# Fitting a minibinder to a Spo0E-like protein

The target is a Spo0E-like sporulation regulatory protein from Bacillaceae. Every complex here is modelled, and every binding outcome is a prediction rather than a measurement.

Target sequence: MGKASKEPIEQFRYIKKRIHMLNQVVESMEEEEVDINDLQHLTEMITQLQIKLARFKKDWESYK

Starting design: NNNKKLIKALKSFLEFIEEFIEEDDEDDAEDVVKFLLNFVEIFKKKLDKEFVEELEEFAKELKKGNKDALPELAKVIKEYIKKNQ

Backbone model:
């Protein structure tokens, strides 16, 4: 399949991978050095995941 | 040391990229670009300056739709991991 899968199981696996990657980013950030710019970039990463989730939710709602 | 954690993050990102290469999905390339640019901005002080510059150049190529940049990005990340683990 050369296109982003619309299968719920593949979309859920994608979510798992994105959450794992975000965890690794957060784990790599120094608690004592994190600043507002770091927080802004982390927020942008989370926002991109939220956009993807909203798209998957619409896909899943269309399956009947 | 936190360098070890950063290498784990790069390994996780590399796995993500390699799966996208196999799927050949243009939406996945945009996800890679956005993640890459934010990752670089968070960690640029800990990463080699030359590596950061390479990552930023790959982001530009991916934004232009040059899908061939994904295998090259994966190769560069893989080499950096080998040198720094």
């Amino acid at each position: 399949m050369g296109k982003a899968s619309k299968e719920p199981i593949e979309q859920f696996r994608y979510i798992k991978k994105r959450i794992h990657m975000l965890n690794q980013v957060v784990e790599s950030m120094e608690e004592e050095e994190v600043d507002i710019n770091d927080l802004q970039h982390l927020t942008e990463m989370i926002t991109q995941l939220q956009i993807k989730l909203a798209r998957f939710k619409k896909d899943w709602e269309s399956y009947k | 040391n936190n360098n070890k954690k950063l290498i784990k993050a790069l390994k996780s990102f590399l796995e993500f990229i390699e799966e996208f290469i196999e799927e050949d999905d243009e939406d996945d390339a945009e996800d890679v670009v956005k993640f890459l640019l934010n990752f670089v901005e968070i960690f640029k002080k800990k990463l080699d300056k030359e590596f950061v510059e390479e990552l930023e150049e790959f982001a530009k190529e991916l934004k232009k739709g040059n899908k061939d940049a994904l295998p090259e990005l994966a190769k560069v990340i893989k080499e950096y991991i080998k040198k720094n683990q």

The 85-residue binder rests two helices against the target. On helix 1, F16 lies against target Y14, R18 and M21. On helix 2, F35, F39, I42 and F43 cover a hydrophobic patch of target M21, V25, M29 and M45, while D31 pairs with target R18 and K52.

Each trial modifies the running best, initially this design, and its replacements are kept only if predicted binding improves. Residues belong to the binder unless marked as the target's.

## The hydrophobic patch and its neighbors

Problem 1. Say we engineer D31Q+N38L+E41H+F43L into the binder. Gain, loss, or no real change?

Solution. A large predicted loss. Q31, being neutral, gives up the salt bridges to target R18 and K52, and the smaller L43 loses hold of target V25, S28 and M29. L38 gains packing but cannot hydrogen-bond to target H41. New bonds from binder H41 to target D35 and D38 apparently do not compensate.

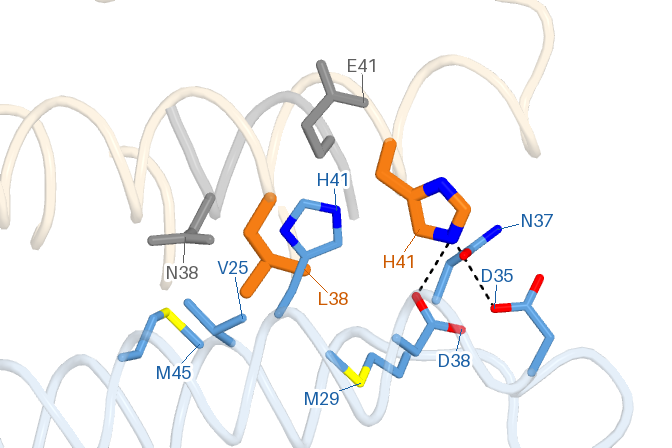
N38L and E41H near target D35, D38, H41 and M45, with old side chains gray, new ones orange and target residues blue. Throughout, dashed lines are the polar contacts of just the one model drawn; some don't hold up in repeat predictions, and the text doesn't count them.

Problem 2. In your view, is S12N+F16W+E23D+D27E a gain or a loss?

Solution. Seemingly a wash in the model. On helix 1, W16 covers the same residues as phenylalanine, and N12 hydrogen-bonds to target Q24. E27 loses the salt bridge to target R55, perhaps offsetting that addition.

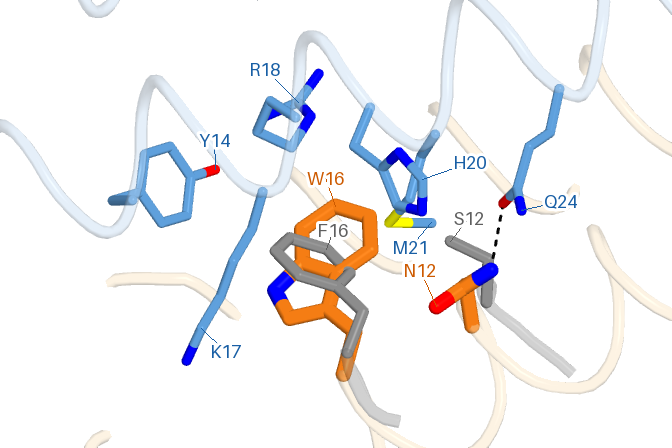
F16W and S12N beside target Y14, R18, M21 and Q24.

Problem 3. Would the binder bind better or worse after N2L+F16Y+E19K+D25S?

Solution. Neither; predicted binding is similar. The hydroxyl of Y16 bonds to target Y14, while L2, K19 and S25 let go of target E30, K17 and K3, respectively. Those outlying contacts look dispensable.

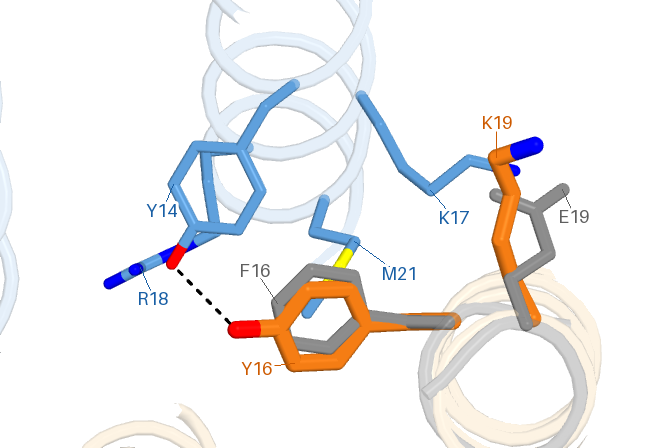
F16Y and E19K beside target Y14, K17, R18 and M21.

Problem 4. With N2F+L6M+D27A+F43Y, is binding tightened or loosened?

Solution. Greatly loosened, by the look of the model. Y43 hydrogen-bonds to target S28 but leaves target V25 and M29, plausibly a poor trade of hydrophobic burial for polarity. A27 also forfeits the bridge to target R55, and F2 the bond to target E30.

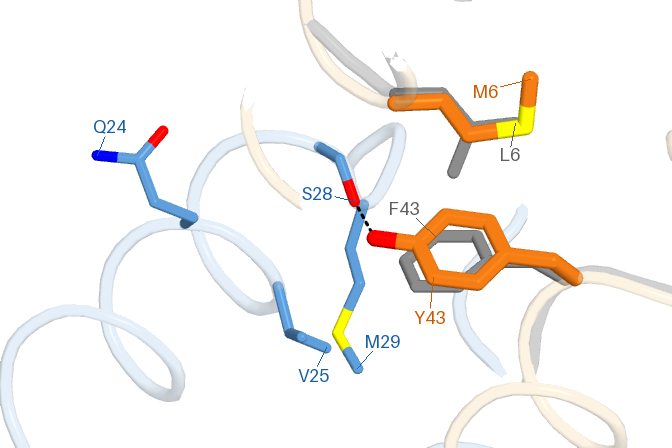
F43Y and L6M near target V25, S28 and M29.

Problem 5. May I ask whether N2S+S12K+E23Q+N38T is bad news for binding?

Solution. Yes, the prediction is very bad news. T38 still touches target H41 and M45, but its shorter side chain loses the hydrogen bond to the histidine. K12 now leans on target Q24, and F35 slips off target V25. The blame cannot be assigned to one replacement.

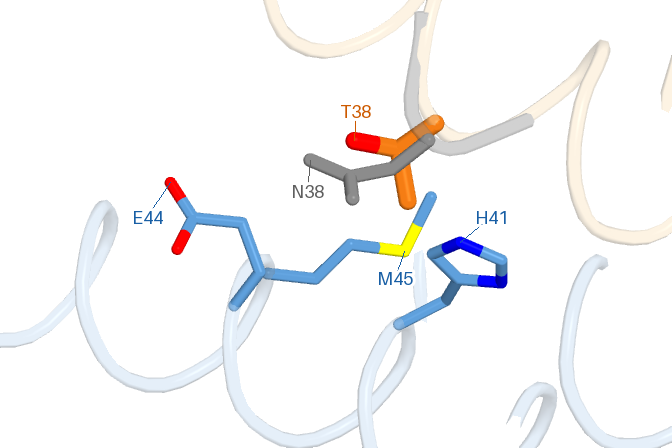
N38T facing target H41, E44 and M45.

Problem 6. Does L6T+E23Q+D24T+F39V make the binder stick better?

Solution. No, predicted binding is worse. The first three positions have little contact to lose. V39 still reaches target V25, but F35 leaves that residue and I42 leaves target M45. Removing the ring may unsettle neighboring side chains on helix 2.

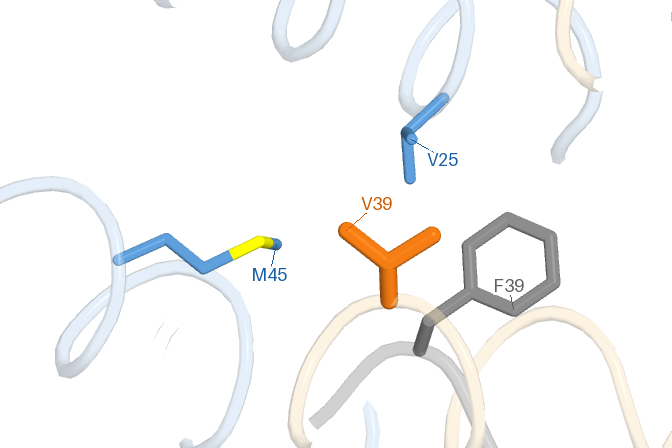
F39V beside target V25 and M45.

Problem 7. Say we introduce F16Y+D27L+F39V+F43R. Gain, loss, or no real change?

Solution. A large predicted loss. Y16 preserves the old packing, but V39 only grazes the patch and L27 loses target R55. R43 bonds to target S28 while abandoning target V25 and M29, suggesting again that hydrogen bonds cannot replace this phenylalanine's packing.

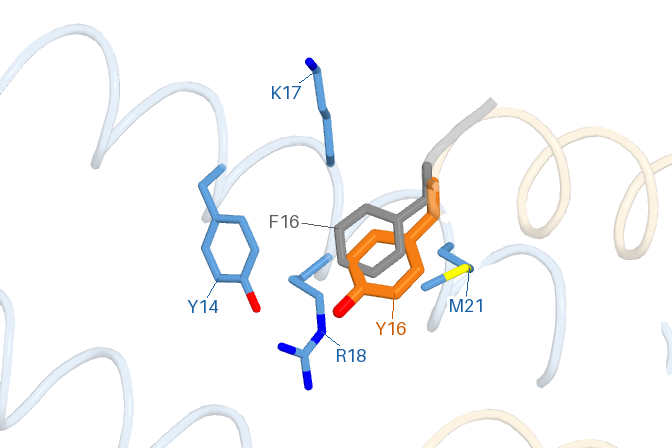
F16Y against target Y14, R18 and M21.

## Helix 1 and the polar rim

Problem 8. Would you call L6V+K8F+F13Y+D28H a gain or a loss?

Solution. Seemingly neither, as modelled. The three helix 1 positions only brush the target, before and after. On helix 2, H28 packs against target Y14 and bonds to target K52, yet these extra contacts bring no evident benefit.

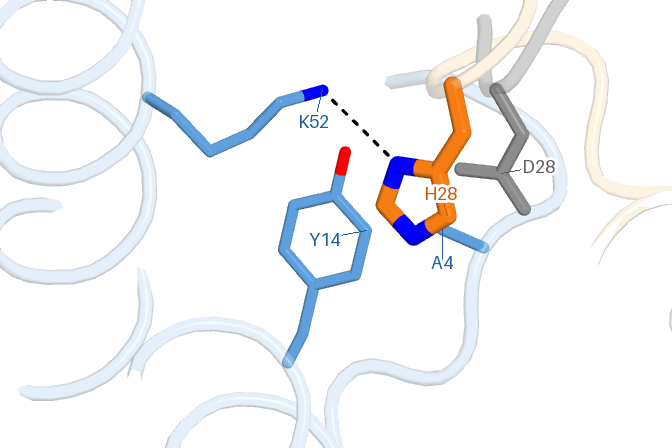
D28H beside target Y14 and K52.

Problem 9. Is binding better or worse after K8D+F16W+E23D+D27E?

Solution. Better, in the prediction, and this becomes the running best. D8 forms a backbone hydrogen bond with target Q24, and S12 bonds to that glutamine too. W16 keeps target R18 and M21, though E27 loses target R55. Trial 2 shares three of these replacements without a gain, which points to D8, to keeping S12, or to both.

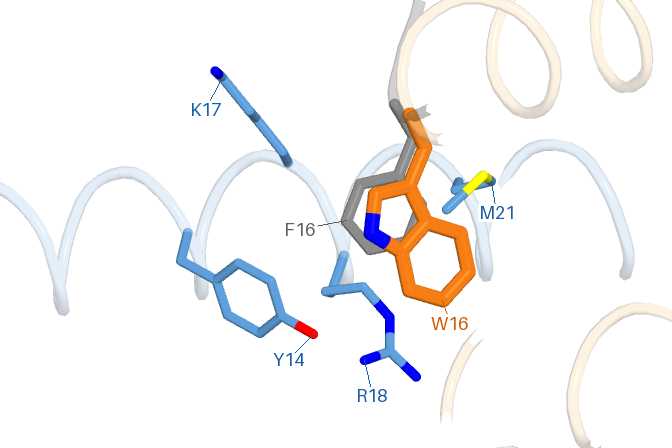
F16W beside target Y14, K17, R18 and M21.

Problem 10. With D8K+E19D+E26D+K46G, is binding tightened or loosened?

Solution. Loosened, the model suggests. Restoring K8 removes the backbone bond to target Q24, and S12 switches to target H20. D19 keeps the bridge to target K17. G46 loses target S28 and E30, and glycine may also destabilize the end of helix 2.

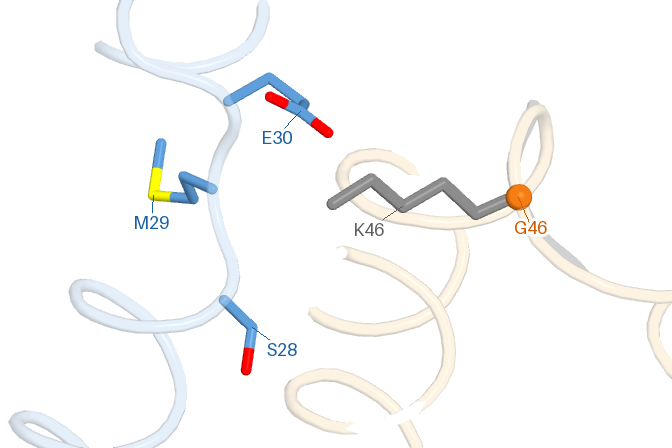
K46G near target S28, M29 and E30.

## The central contacts of both helices

Problem 11. Is A9I+D31E+F35N+I42R bad news for binding?

Solution. Yes, predicted binding is far worse, and the binder shifts position. I9 still touches target Q24, and E31 bridges to target R18 instead of K52. N35 and R42 scarcely reach the patch that their predecessors covered, probably because polar groups suit its methionines and valine poorly.

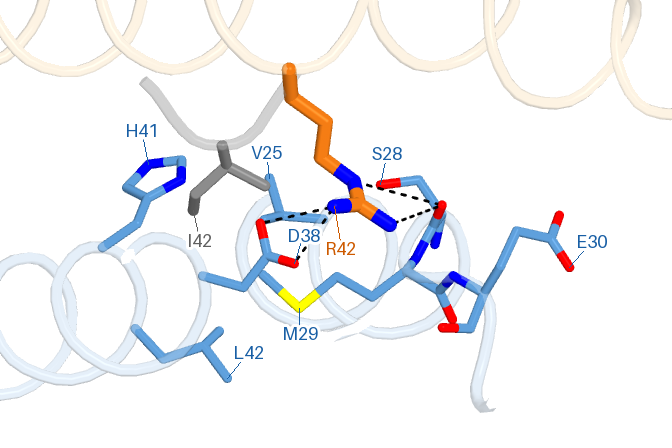
I42R near target S28, M29, D38 and H41.

Problem 12. Does E19G+F35Y+E41D+K46N help the binder stick?

Solution. No, predicted binding stays roughly where it was. Y35 keeps a ring on target M21 and M45, and D41 still touches target H41. G19 and N46 shed their contacts, so the salt bridges to target K17 and E30 appear optional.

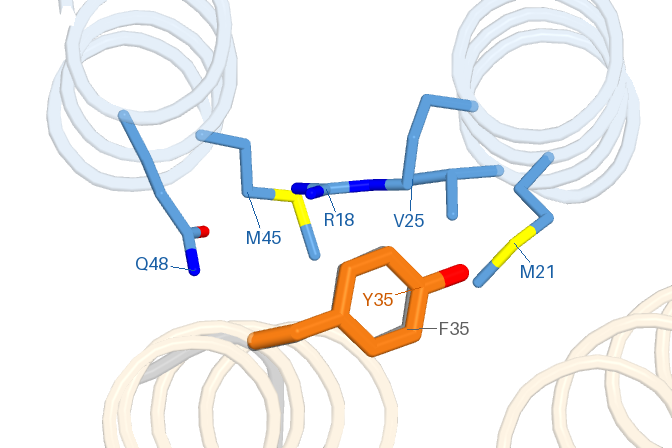
F35Y beside target M21, V25 and M45.

Problem 13. Say we make A9F+D25E+E27D+D28N. Gain, loss, or no real change?

Solution. No real predicted change. F9 extends from target Q24 onto target M21 and V25, and D27 bridges to target K52 and R55. Meanwhile E25 leaves target G2 and F39 leaves target V25. The contacts do not fully explain why nothing is gained.

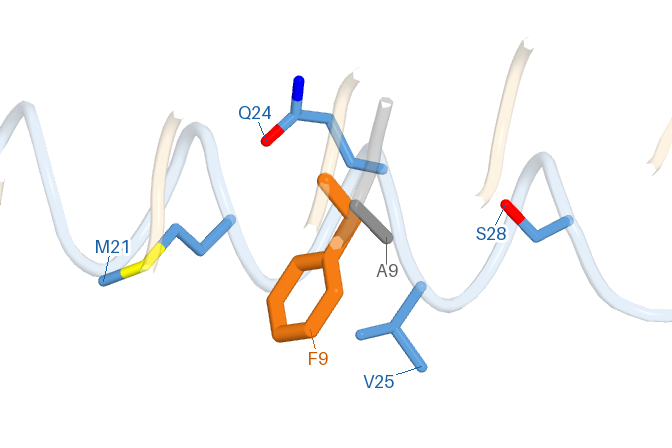
A9F against target M21, Q24 and V25.

Problem 14. Do you expect a gain or a loss from N2L+A9L+D25S+K34N?

Solution. Seemingly a gain in the model, making this the running best. L9 reaches target V25 as well as Q24, and L2 settles against target S28 and E30. S25 loses its loop contact, while N34 touches target Q48 without lysine's hydrogen bond. Added leucine packing may explain the gain, although no replacement is tested alone.

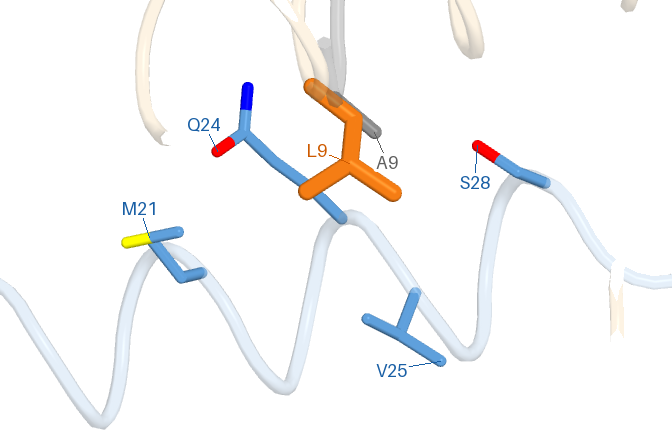
A9L beside target M21, Q24, V25 and S28.

Problem 15. Would binding be better or worse after K5N+S12I+S25Q+F39Y?

Solution. Much worse, apparently, in the prediction. N5 exchanges a salt bridge to target E27 for backbone hydrogen bonds. I12 cannot hydrogen-bond to target Q24, and D8 loses its bond there too, a plausible cause. Position 39 only skims target M45 with either ring, so its role is unclear.

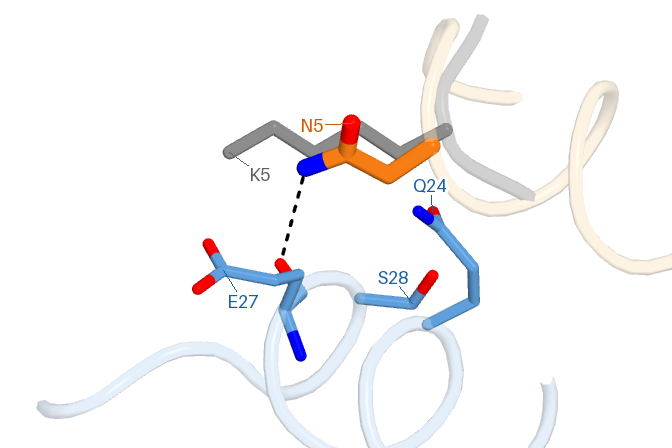
K5N beside target Q24, E27 and S28.

Problem 16. With W16M+D28E+F39L+I42E, is binding tightened or loosened?

Solution. Loosened, by the look of the prediction. E42 bonds to target H41 but leaves target M45 and brings a negative charge close to target D38, probably repelling it. M16 loses target Y14, E28 loses the bridge to target K52, and L39 makes no lasting contact.

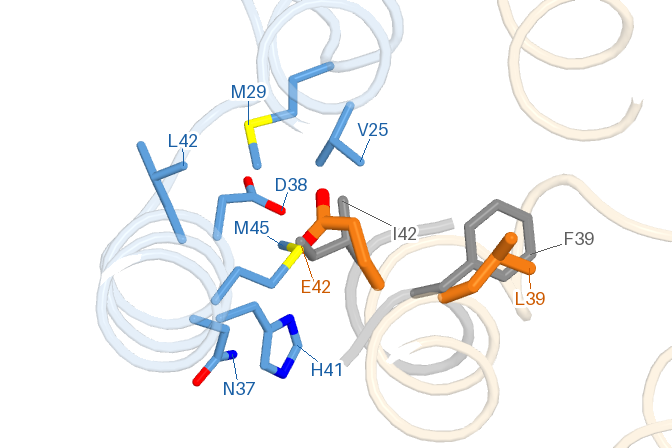
I42E and F39L near target M29, D38, H41 and M45.

## What the target wants

The overall best comes from trial 14. It carries N2L+K8D+A9L+F16W+E23D+D25S+D27E+K34N and is predicted to bind better than the start, with a confidently modelled interface.

Final design: NLNKKLIDLLKSFLEWIEEFIEDDSEEDAEDVVNFLLNFVEIFKKKLDKEFVEELEEFAKELKKGNKDALPELAKVIKEYIKKNQ

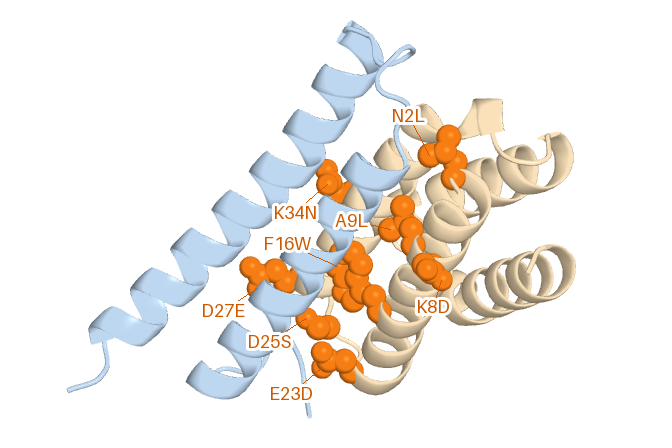
The final complex, with the target pale blue, the binder pale orange and side chains that differ from the start as orange spheres.

Because the replacements come in groups, the preferences at single positions are inferences. The predictions favor hydrophobic cover over target M21, V25, M29 and M45: an aromatic ring at 35, isoleucine at 42 and phenylalanine at 43. They also favor keeping F39, since every design replacing it fares worse, perhaps because it supports its neighbors. On helix 1, they favor a ring at 16 against target R18 and M21, with leucines at 2 and 9.

Around that core, the predictions favor D8 and a small polar residue at 12 for target Q24, D31 near target Y14 and K52, and N38 for target H41. The outlying salt bridges from positions 19, 27 and 46 seem negotiable. The predictions disfavor charges at 42 or 43, a small polar residue at 35, and giving up hydrophobic packing at 43 for a hydrogen bond.